The target is a ferritin-like diiron domain-containing protein from unclassified Cyanobacteriota.

Target sequence: MTDKENVEALNLDLEHEMSSIIRYLHHSFLVRGPIRGPLNAMFKAKAKSSMQHAIALGEKISALGGHPSVKIQTVYKCDGTPDTKEMLEKNLNAESAQLELYLKQHKQFENSTPLRQLLEQLIMNEVAHIEELEMYLREEAPVARTAGSAKR

Starting minibinder sequence: SDDFDSDDLAELFSLLFALFFAIDNGEDYSDIKRRIAKLASKNPEYKFFIEFFYEFFFTDDFSTSFFGGNSDAVDEAAEFLDDILDDAR

Predicted complex (target, then binder):
Amino acid sequence: MTDKENVEALNLDLEHEMSSIIRYLHHSFLVRGPIRGPLNAMFKAKAKSSMQHAIALGEKISALGGHPSVKIQTVYKCDGTPDTKEMLEKNLNAESAQLELYLKQHKQFENSTPLRQLLEQLIMNEVAHIEELEMYLREEAPVARTAGSAKR
Amino acid sequence: SDDFDSDDLAELFSLLFALFFAIDNGEDYSDIKRRIAKLASKNPEYKFFIEFFYEFFFTDDFSTSFFGGNSDAVDEAAEFLDDILDDAR
């Protein structure tokens, strides 16, 4: 791929990371309920992680002679205070879509070890985020079991 | 109210990133500053988003790493954002 094509691909990644910053930081303000402390901390940590990746992407884009994009791909509609399950599901869906994008681009960068390594860092981060969100969603899922289960 | 407008949040962060990248590229950012100030006046809770962005991009450690010594423009942008944060207190 040319430097122009690489810049275009990385700018799409940058735009998605910026969307993630907004989404997680906004959710950190809205979280309520008995696990709001851990969720607030997790959402803020994920927003910070996305900030670090946006910086790395912007630096790489500039090094390739490109101009970092300031478009923001998607910000979900904020219509009040979504419940914990809705927040977790929306973030899981967004992280999964980002992972699919990064996996596709990783294949497209087959002839660039530095770009593949950058994408591998993004991929590992998305996988870790997805695993943590799935862990919380399993705890929020309706339980069909009878008495004896301590989880709610 | 305490509700956030998602379109305003998207615009706010787009402008905050545009501010940083304009500084990095040596571009004019006076209109970007004006638009940030306008959005910040709509809801005092937007200061939290600006503070998060400010602390991450305008600390001494980060500003040296990212902006490559364009310290006068970074200092001006930091002063502008700090003024917005003071007004929102």
């Amino acid at each position: 791929m040319t430097d122009k094509e690489n810049v275009e691909a990385l700018n799409l990644d940058l735009e998605h990371e910026m969307s993630s910053i907004i989404r997680y930081l906004h959710h950190s303000f809205l979280v309520r309920g008995p696990i709001r402390g851990p969720l607030n901390a997790m959402f803020k940590a994920k927003a910070k992680s996305s900030m670090q990746h946006a910086i790395a992407l912007g630096e790489k884009i500039s090094a390739l002679g490109g101009h970092p994009s300031v478009k923001i791909q998607t910000v979900y509609k904020c219509d009040g205070t979504p419940d914990t399950k809705e927040m977790l599901e929306k973030n899981l869906n967004a992280e999964s879509a980002q992972l699919e994008l990064y996996l596709k681009q990783h294949k497209q960068f087959e002839n660039s070890t530095p770009l593949r390594q950058l994408l591998e860092q993004l991929i590992m981060n998305e996988v870790a985020h997805i695993e943590e969100l799935e862990m919380y969603l399993r705890e929020e899922a309706p339980v069909a079991r009878t008495a004896g289960s301590a989880k709610r | 109210s305490d509700d956030f407008d998602s379109d305003d949040l998207a615009e706010l962060f787009s402008l905050l990133f545009a501010l940083f990248f304009a500084i990095d590229n040596g571009e004019d950012y006076s209109d970007i500053k004006r638009r940030i100030a306008k959005l910040a006046s709509k809801n005092p809770e937007y200061k939290f988003f600006i503070e998060f962005f400010y602390e991450f991009f305008f600390t001494d450690d980060f500003s040296t790493s990212f902006f490559g010594g364009n310290s006068d423009a970074v200092d001006e942008a930091a002063e502008f954002l700090d003024d917005i944060l003071d007004d929102a207190r």

All structures and effects on binding described here are a model's predictions, not measurements.

The first mutant, F49Y, is predicted to bind the target more tightly than the starting design. In the binder's third helix, F49 rests against target L25 and F29. Tyrosine preserves that packing and also reaches target H26, plausibly because its hydroxyl suits a polar neighbour at the edge of a hydrophobic patch. This mutant becomes the current lead.

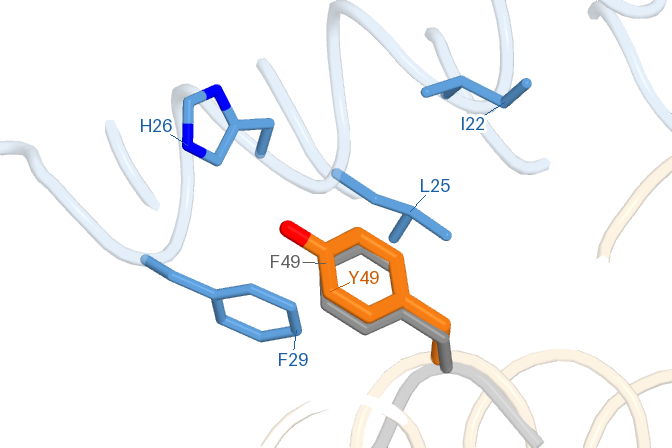
F49Y is shown near target I22, L25, H26 and F29, with the old side chain gray, the new one orange and target residues blue. Throughout, dashed lines are the polar contacts of just the one model drawn; the description keeps to bonds found in a majority of the models.

The F4H/F48L mutant, set against the current lead, is an equivalent binder in the prediction. Histidine in the binder's N-terminal loop gives up the contact F4 makes with target H26, while leucine in the third helix still covers target F29. Binder A18 also slips off target V70. Position 48 does not seem to need an aromatic ring, but neither replacement is kept.

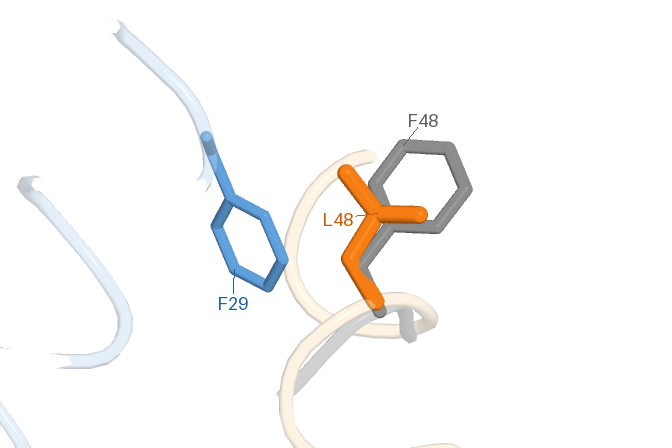
F48L is shown beside target F29.

From what the model says, F13R with A18W and E27S likely diminishes binding greatly. In the lead, first-helix residue F13 lies on target I21, I22 and L25, A18 meets target V70, and loop residue E27 hydrogen-bonds to target H67. The mutant cannot be placed reliably on the target. A charge on a hydrophobic patch, added bulk and a lost hydrogen bond are all possible causes.

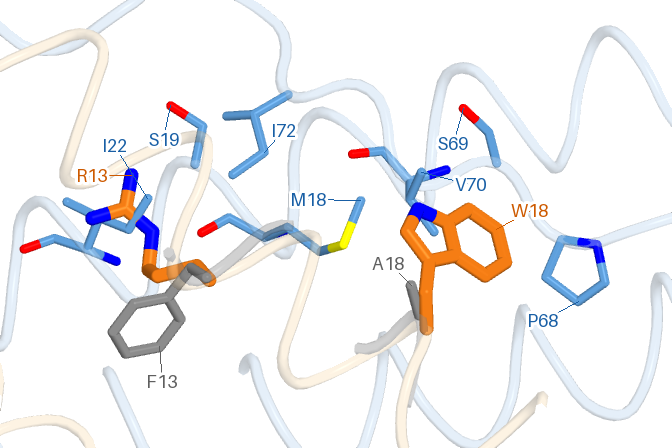
F13R and A18W are overlaid on the earlier design's pose, near target M18, I22, P68, V70 and I72.

The F17Y/N25E/S63N mutant is expected to bind less tightly than the current lead. Binder F17, in the first helix, sits among target M18, I21, M51 and A54. Tyrosine trades I21 and M51 for target L14 and hydrogen-bonds to the backbone of A54. Binder position 25 only grazes the target and 63 makes no lasting contact, so suspicion falls on tyrosine, whose new bond may not repay the burial of a hydroxyl.

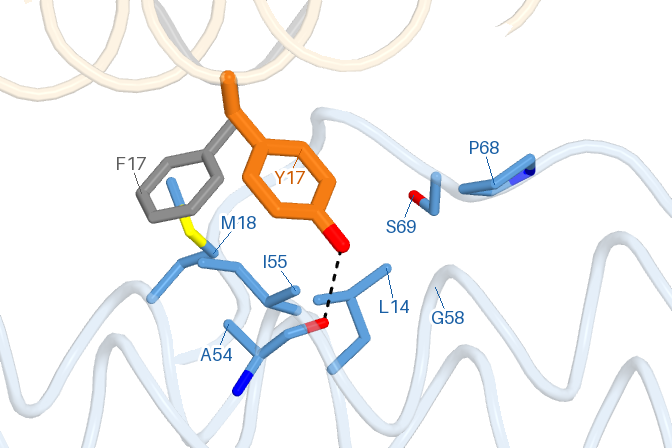
F17Y is shown among target L14, M18, A54 and I55.

The F21K mutant, compared with the current lead, is predicted to be a much weaker binder. From the first helix, F21 fits against target L14, G58 and P68, and with lysine the model finds no convincing complex. Glycine has no side chain, so it leaves room for a ring to lie close to the target helix. Lysine probably fills that space poorly and brings a charge into nonpolar surroundings.

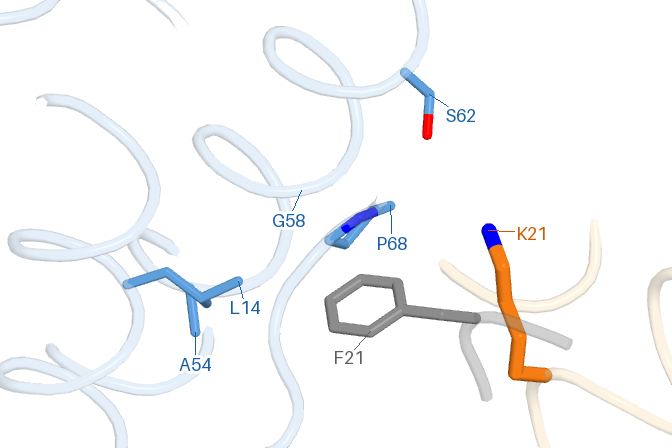
F21K is shown near target L14, A54, G58, S62 and P68.

According to the model, D82E likely has no effect on binding. Neither acid holds a contact with the target from this position in the binder's fifth helix, and the charge is unchanged. Elsewhere, binder A18 leaves target V70 and binder F56 leaves target I55, with no evident cost. The lead stays as it is.

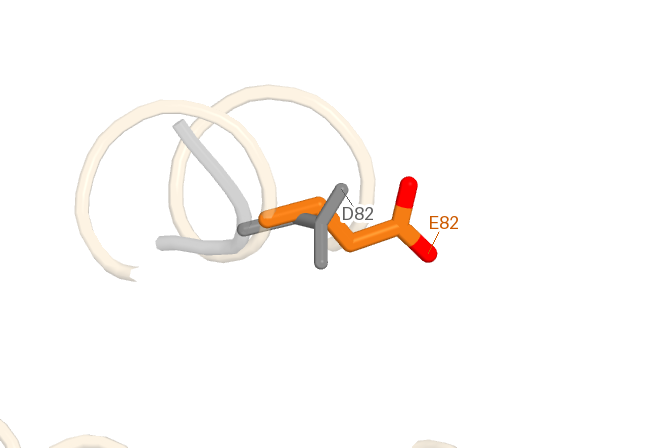
D82E is shown with no target residue near enough to draw.

The F13T/F20I/F48P mutant is predicted to bind more tightly than the current lead. In the first helix, threonine 13 keeps target I22 and exchanges target I21 and L25 for I72, while isoleucine 20 only brushes target I55, where phenylalanine packed. Proline 48 still meets target F29, and binder D3 now approaches target D79, a like charge. Smaller side chains may let the helices settle better, though no one replacement can take the credit. All three are carried forward.

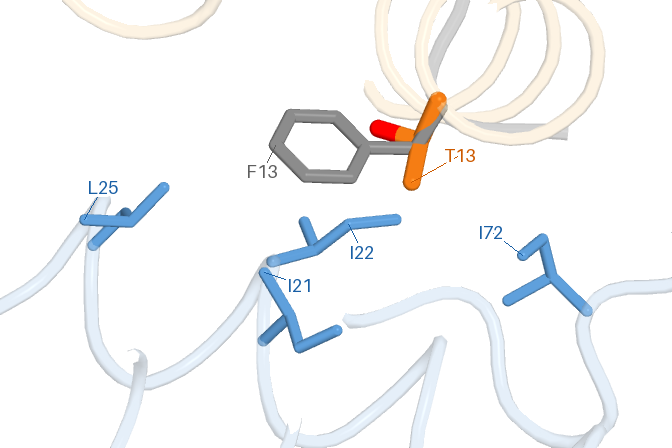
F13T is shown near target I21, I22, L25 and I72.

Set against the current lead, F52Y/F53M/F57M is a weaker binder in the model. Binder F52, in the third helix, lies across target L25, A47, K48 and M51. Tyrosine retains only L25 of these and turns to target K44, hydrogen-bonding to its backbone. Methionine 53 still touches target M51, but methionine 57 loses both M51 and I55. Thinner packing around M51 may outweigh the new bond.

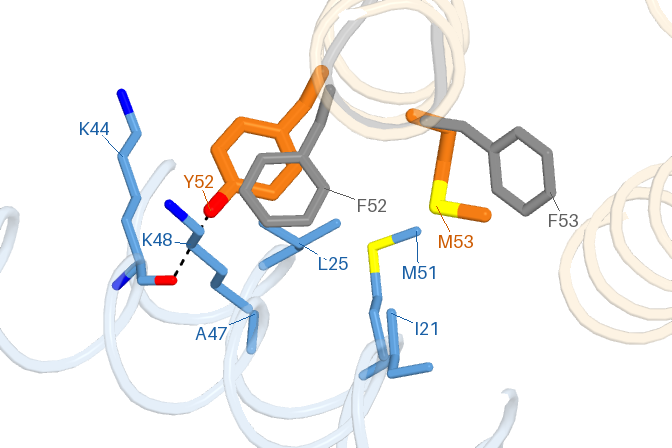
F52Y and F53M are shown near target I21, L25, K44, A47, K48 and M51.

The model suggests that D3E likely leaves binding unchanged. Binder D3, in the N-terminal loop, touches target D79 despite their shared charge and hydrogen-bonds to the backbone of target G80. Glutamate holds neither contact. Losing a repulsion may offset losing a bond, or this loop position may simply matter little. The replacement is not adopted.

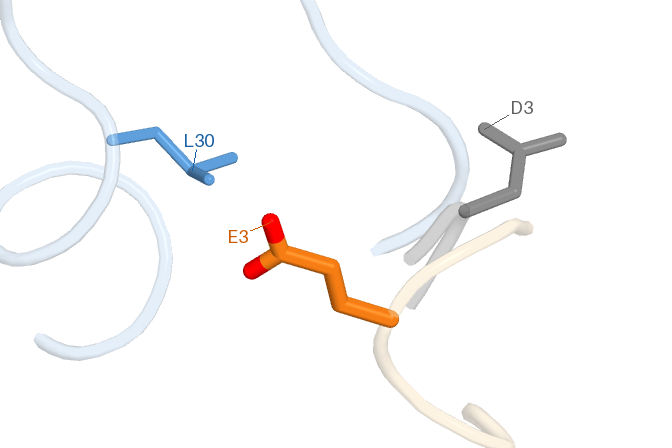
D3E is shown near target L30, with the old binder overlaid on the new pose.

The D3E/F52Y/F56Y mutant is expected to bind far less tightly than the current lead, and it has no dependable modelled position on the target. Since D3E alone is neutral, the third-helix tyrosines are the likelier cause. They replace F52, which covers target L25, A47, K48 and M51, and F56, which lies on target M51 and Q52. Closely packed rings may have little room for hydroxyls.

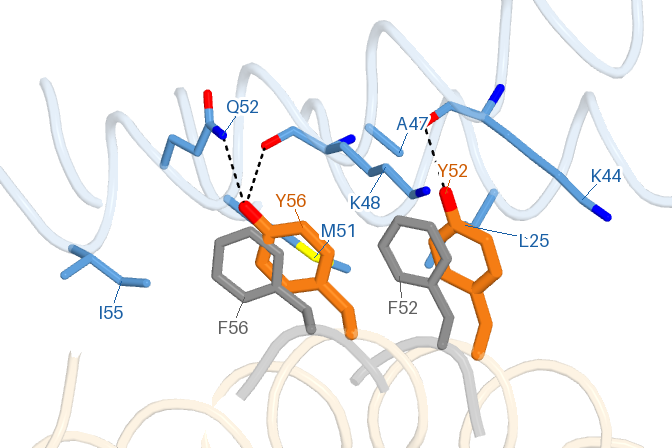
F52Y and F56Y are shown near target L25, A47, K48, M51, Q52 and I55.

The A10P/F21Y mutant, set against the current lead, is predicted to be a weaker binder. Proline 10 keeps alanine's contact with target I72 and adds target I22, although proline can strain a helix. Tyrosine 21 stays on target P68 but loses target L14 and G58. Together with F21K, this suggests that the site prefers a wholly nonpolar ring, but the proline may share the blame.

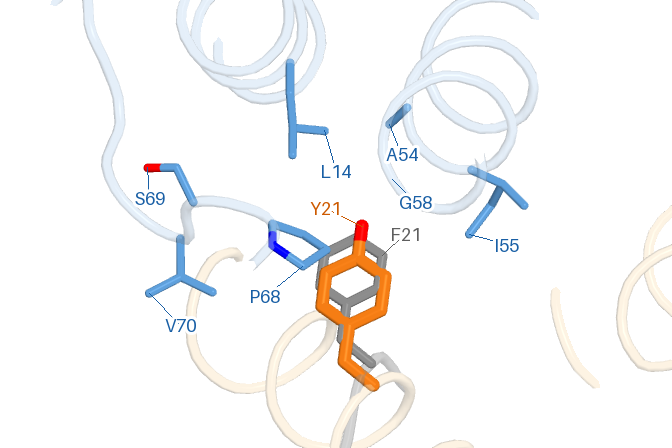
F21Y is shown near target L14, G58, P68 and V70.

From what the model says, F17W with F56L likely reduces binding sharply. Tryptophan 17 keeps target M18, M51 and A54, exchanges target I21 and I55 for L14 and V70, and hydrogen-bonds to the backbone of target S69. Leucine 56 keeps target M51 but loses Q52, and binder A10 leaves target I72. The larger ring may wedge the proteins apart, or the loss of F56 may dominate.

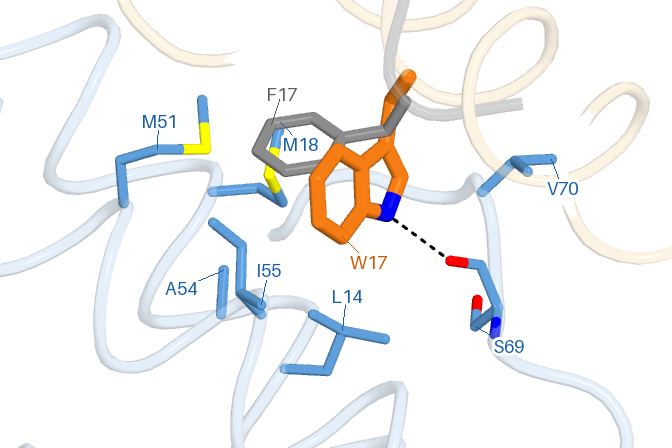
F17W is shown among target L14, M18, M51, A54, S69 and V70.

The A10H/F53K mutant is predicted to bind much less tightly than the current lead. Binder A10 touches target I72 and binder F53 touches target M51, but the mutant yields no trustworthy arrangement to compare. Lysine 53 would put a charge against a methionine surrounded by binder rings, which seems the likelier problem, though histidine is not tested alone.

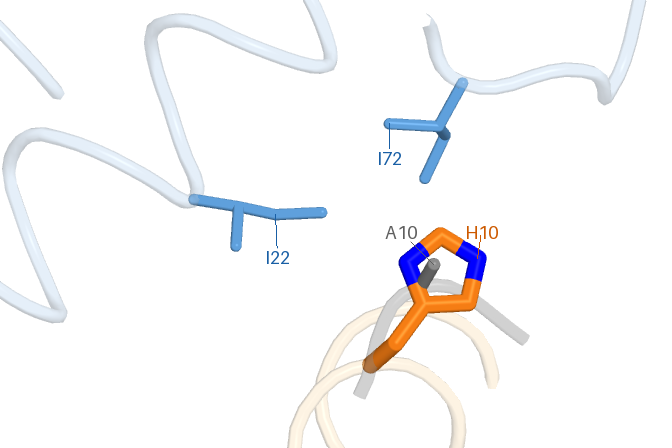
A10H is shown near target I22 and I72.

Compared with the current lead, F56I is a far weaker binder in the prediction. Phenylalanine lies along target M51 and Q52, whereas isoleucine meets target K48 and M51. That modest shift hardly explains so large an effect. The broad, flat ring may be needed, and a beta-branched residue may also suit the third helix less well. Mutants carrying leucine or tyrosine here fare similarly, so neither hydrophobicity nor aromaticity alone appears sufficient.

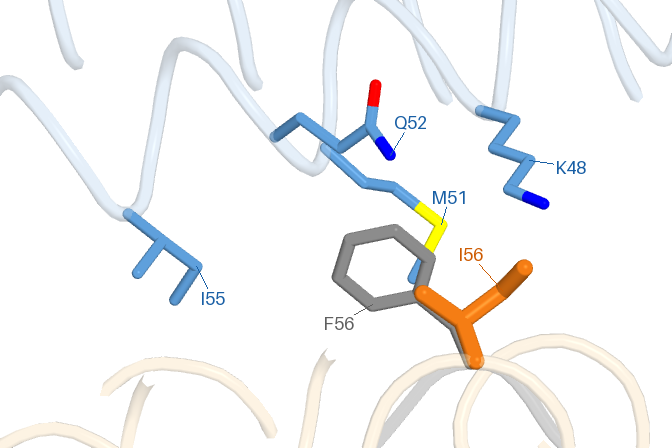
F56I is shown near target K48, M51, Q52 and I55.

According to the model, A10K with F17M likely enhances binding. Lysine 10 maintains the contact with target I72, presumably through its hydrocarbon stem. Methionine 17 keeps only target M18, giving up I21, M51, A54 and I55. Elsewhere, binder F4 gains target V75, F52 gains target K44, and F53 gains target I21. A slimmer, flexible residue at 17 may let other side chains seat better, which fits the poorer predictions with tyrosine and tryptophan, though lysine may contribute too. Both replacements enter the lead.

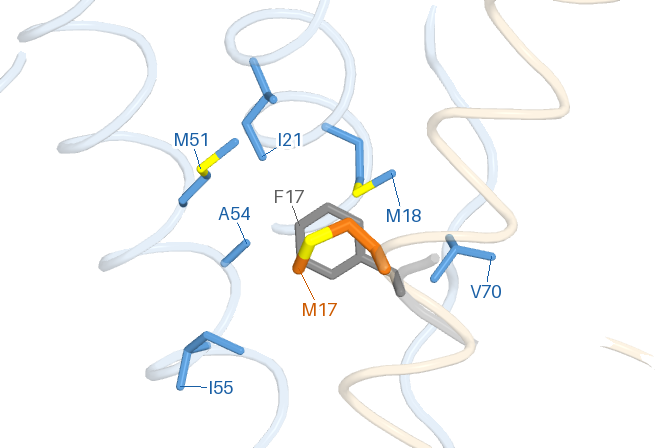
F17M is shown among target M18, I21, M51, A54, I55 and V70.

The D24R/Y46L/D87E mutant is expected to bind less tightly than the current lead. Binder D24, in the first helix, sits near the like charge of target E59, yet arginine only skims E59 and forms no salt bridge. Binder positions 46 and 87 stay clear of the target before and after. Meanwhile, binder F21 loses target L14 and V70, and binder F52 loses target K44. That lost packing may outweigh any relief from repulsion.

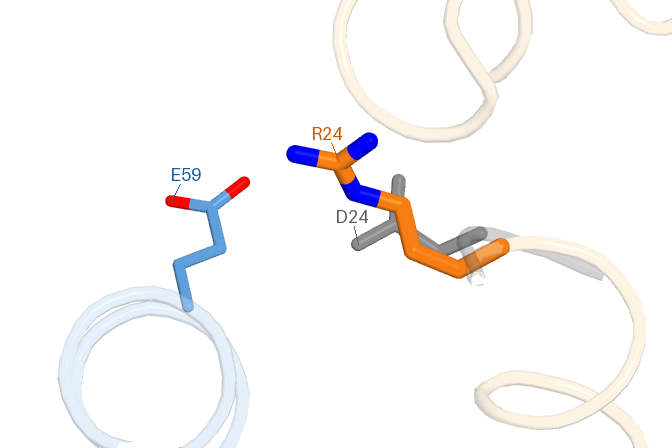
D24R is shown beside target E59.

The S6E mutant, set against the current lead, is predicted to be a weaker binder. Serine in the N-terminal loop has no persistent target contact, while glutamate lies against target K77, a seemingly favorable pairing of charges. However, binder F4 comes off target I22 and V75, and binder F21 comes off target I55. The new contact may draw the loop away from more useful packing.

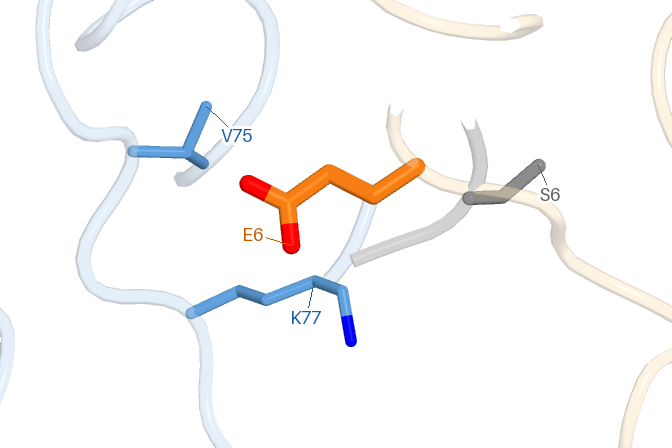
S6E is shown near target V75 and K77.

The model indicates that F4L with S6E and D60L likely diminishes binding. Binder F4 nestles among target I22, R23, H26 and V75, whereas leucine makes only a backbone hydrogen bond to target K77. Glutamate 6 touches target V75 and K77, and binder loop position 60 remains out of contact. Binder F21 loses target I55, and F52 loses target K44. Because S6E alone is already unfavorable, the cost of F4L is uncertain.

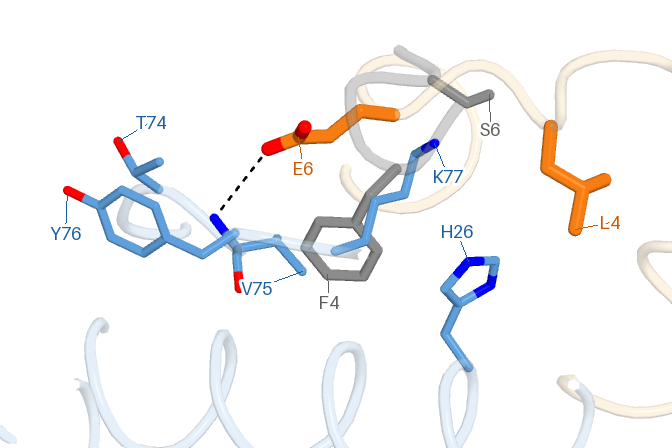
F4L and S6E are shown near target H26, V75, Y76 and K77, with the old binder overlaid on the new pose.

The best design overall carries A10K, F13T, F17M, F20I, F48P and F49Y. It is predicted to bind far more strongly than the starting design, with a confidently modelled interface.

Final sequence: SDDFDSDDLKELTSLLMALIFAIDNGEDYSDIKRRIAKLASKNPEYKPYIEFFYEFFFTDDFSTSFFGGNSDAVDEAAEFLDDILDDAR

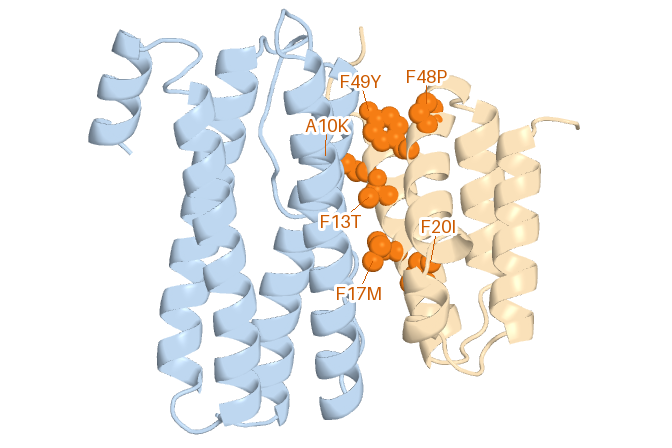
The final complex is shown with the target pale blue, the binder pale orange and side chains that differ from the start as orange spheres.

For this target, the predictions favor a broad hydrophobic face carried by well-placed phenylalanines. Binder F21 covers the site around target L14, G58 and P68, while F52, F53, F56 and F57 surround target M51, and F62 and F66 cover target I55. The evidence is most direct for F21 and F56, where single replacements are predicted to be very costly. At the margins, the model favors tyrosine 49, which packs on target L25 and F29 and hydrogen-bonds to target H26 in the final design. Binder S14 and E27, whose roles are not tested alone, add hydrogen bonds to the target's V70 backbone and H67.

Elsewhere the predictions favor less bulk, with threonine at binder position 13, methionine at 17, isoleucine at 20 and proline at 48, along with lysine at 10, although these are supported only in combination. They argue against lysine at 21 or 53, tyrosine at 21, 52 or 56, branched aliphatic residues at 56, larger rings at 17 and glutamate at 6. In these models, a new hydrogen bond or an attractive charge pair does not make up for disturbed hydrophobic packing.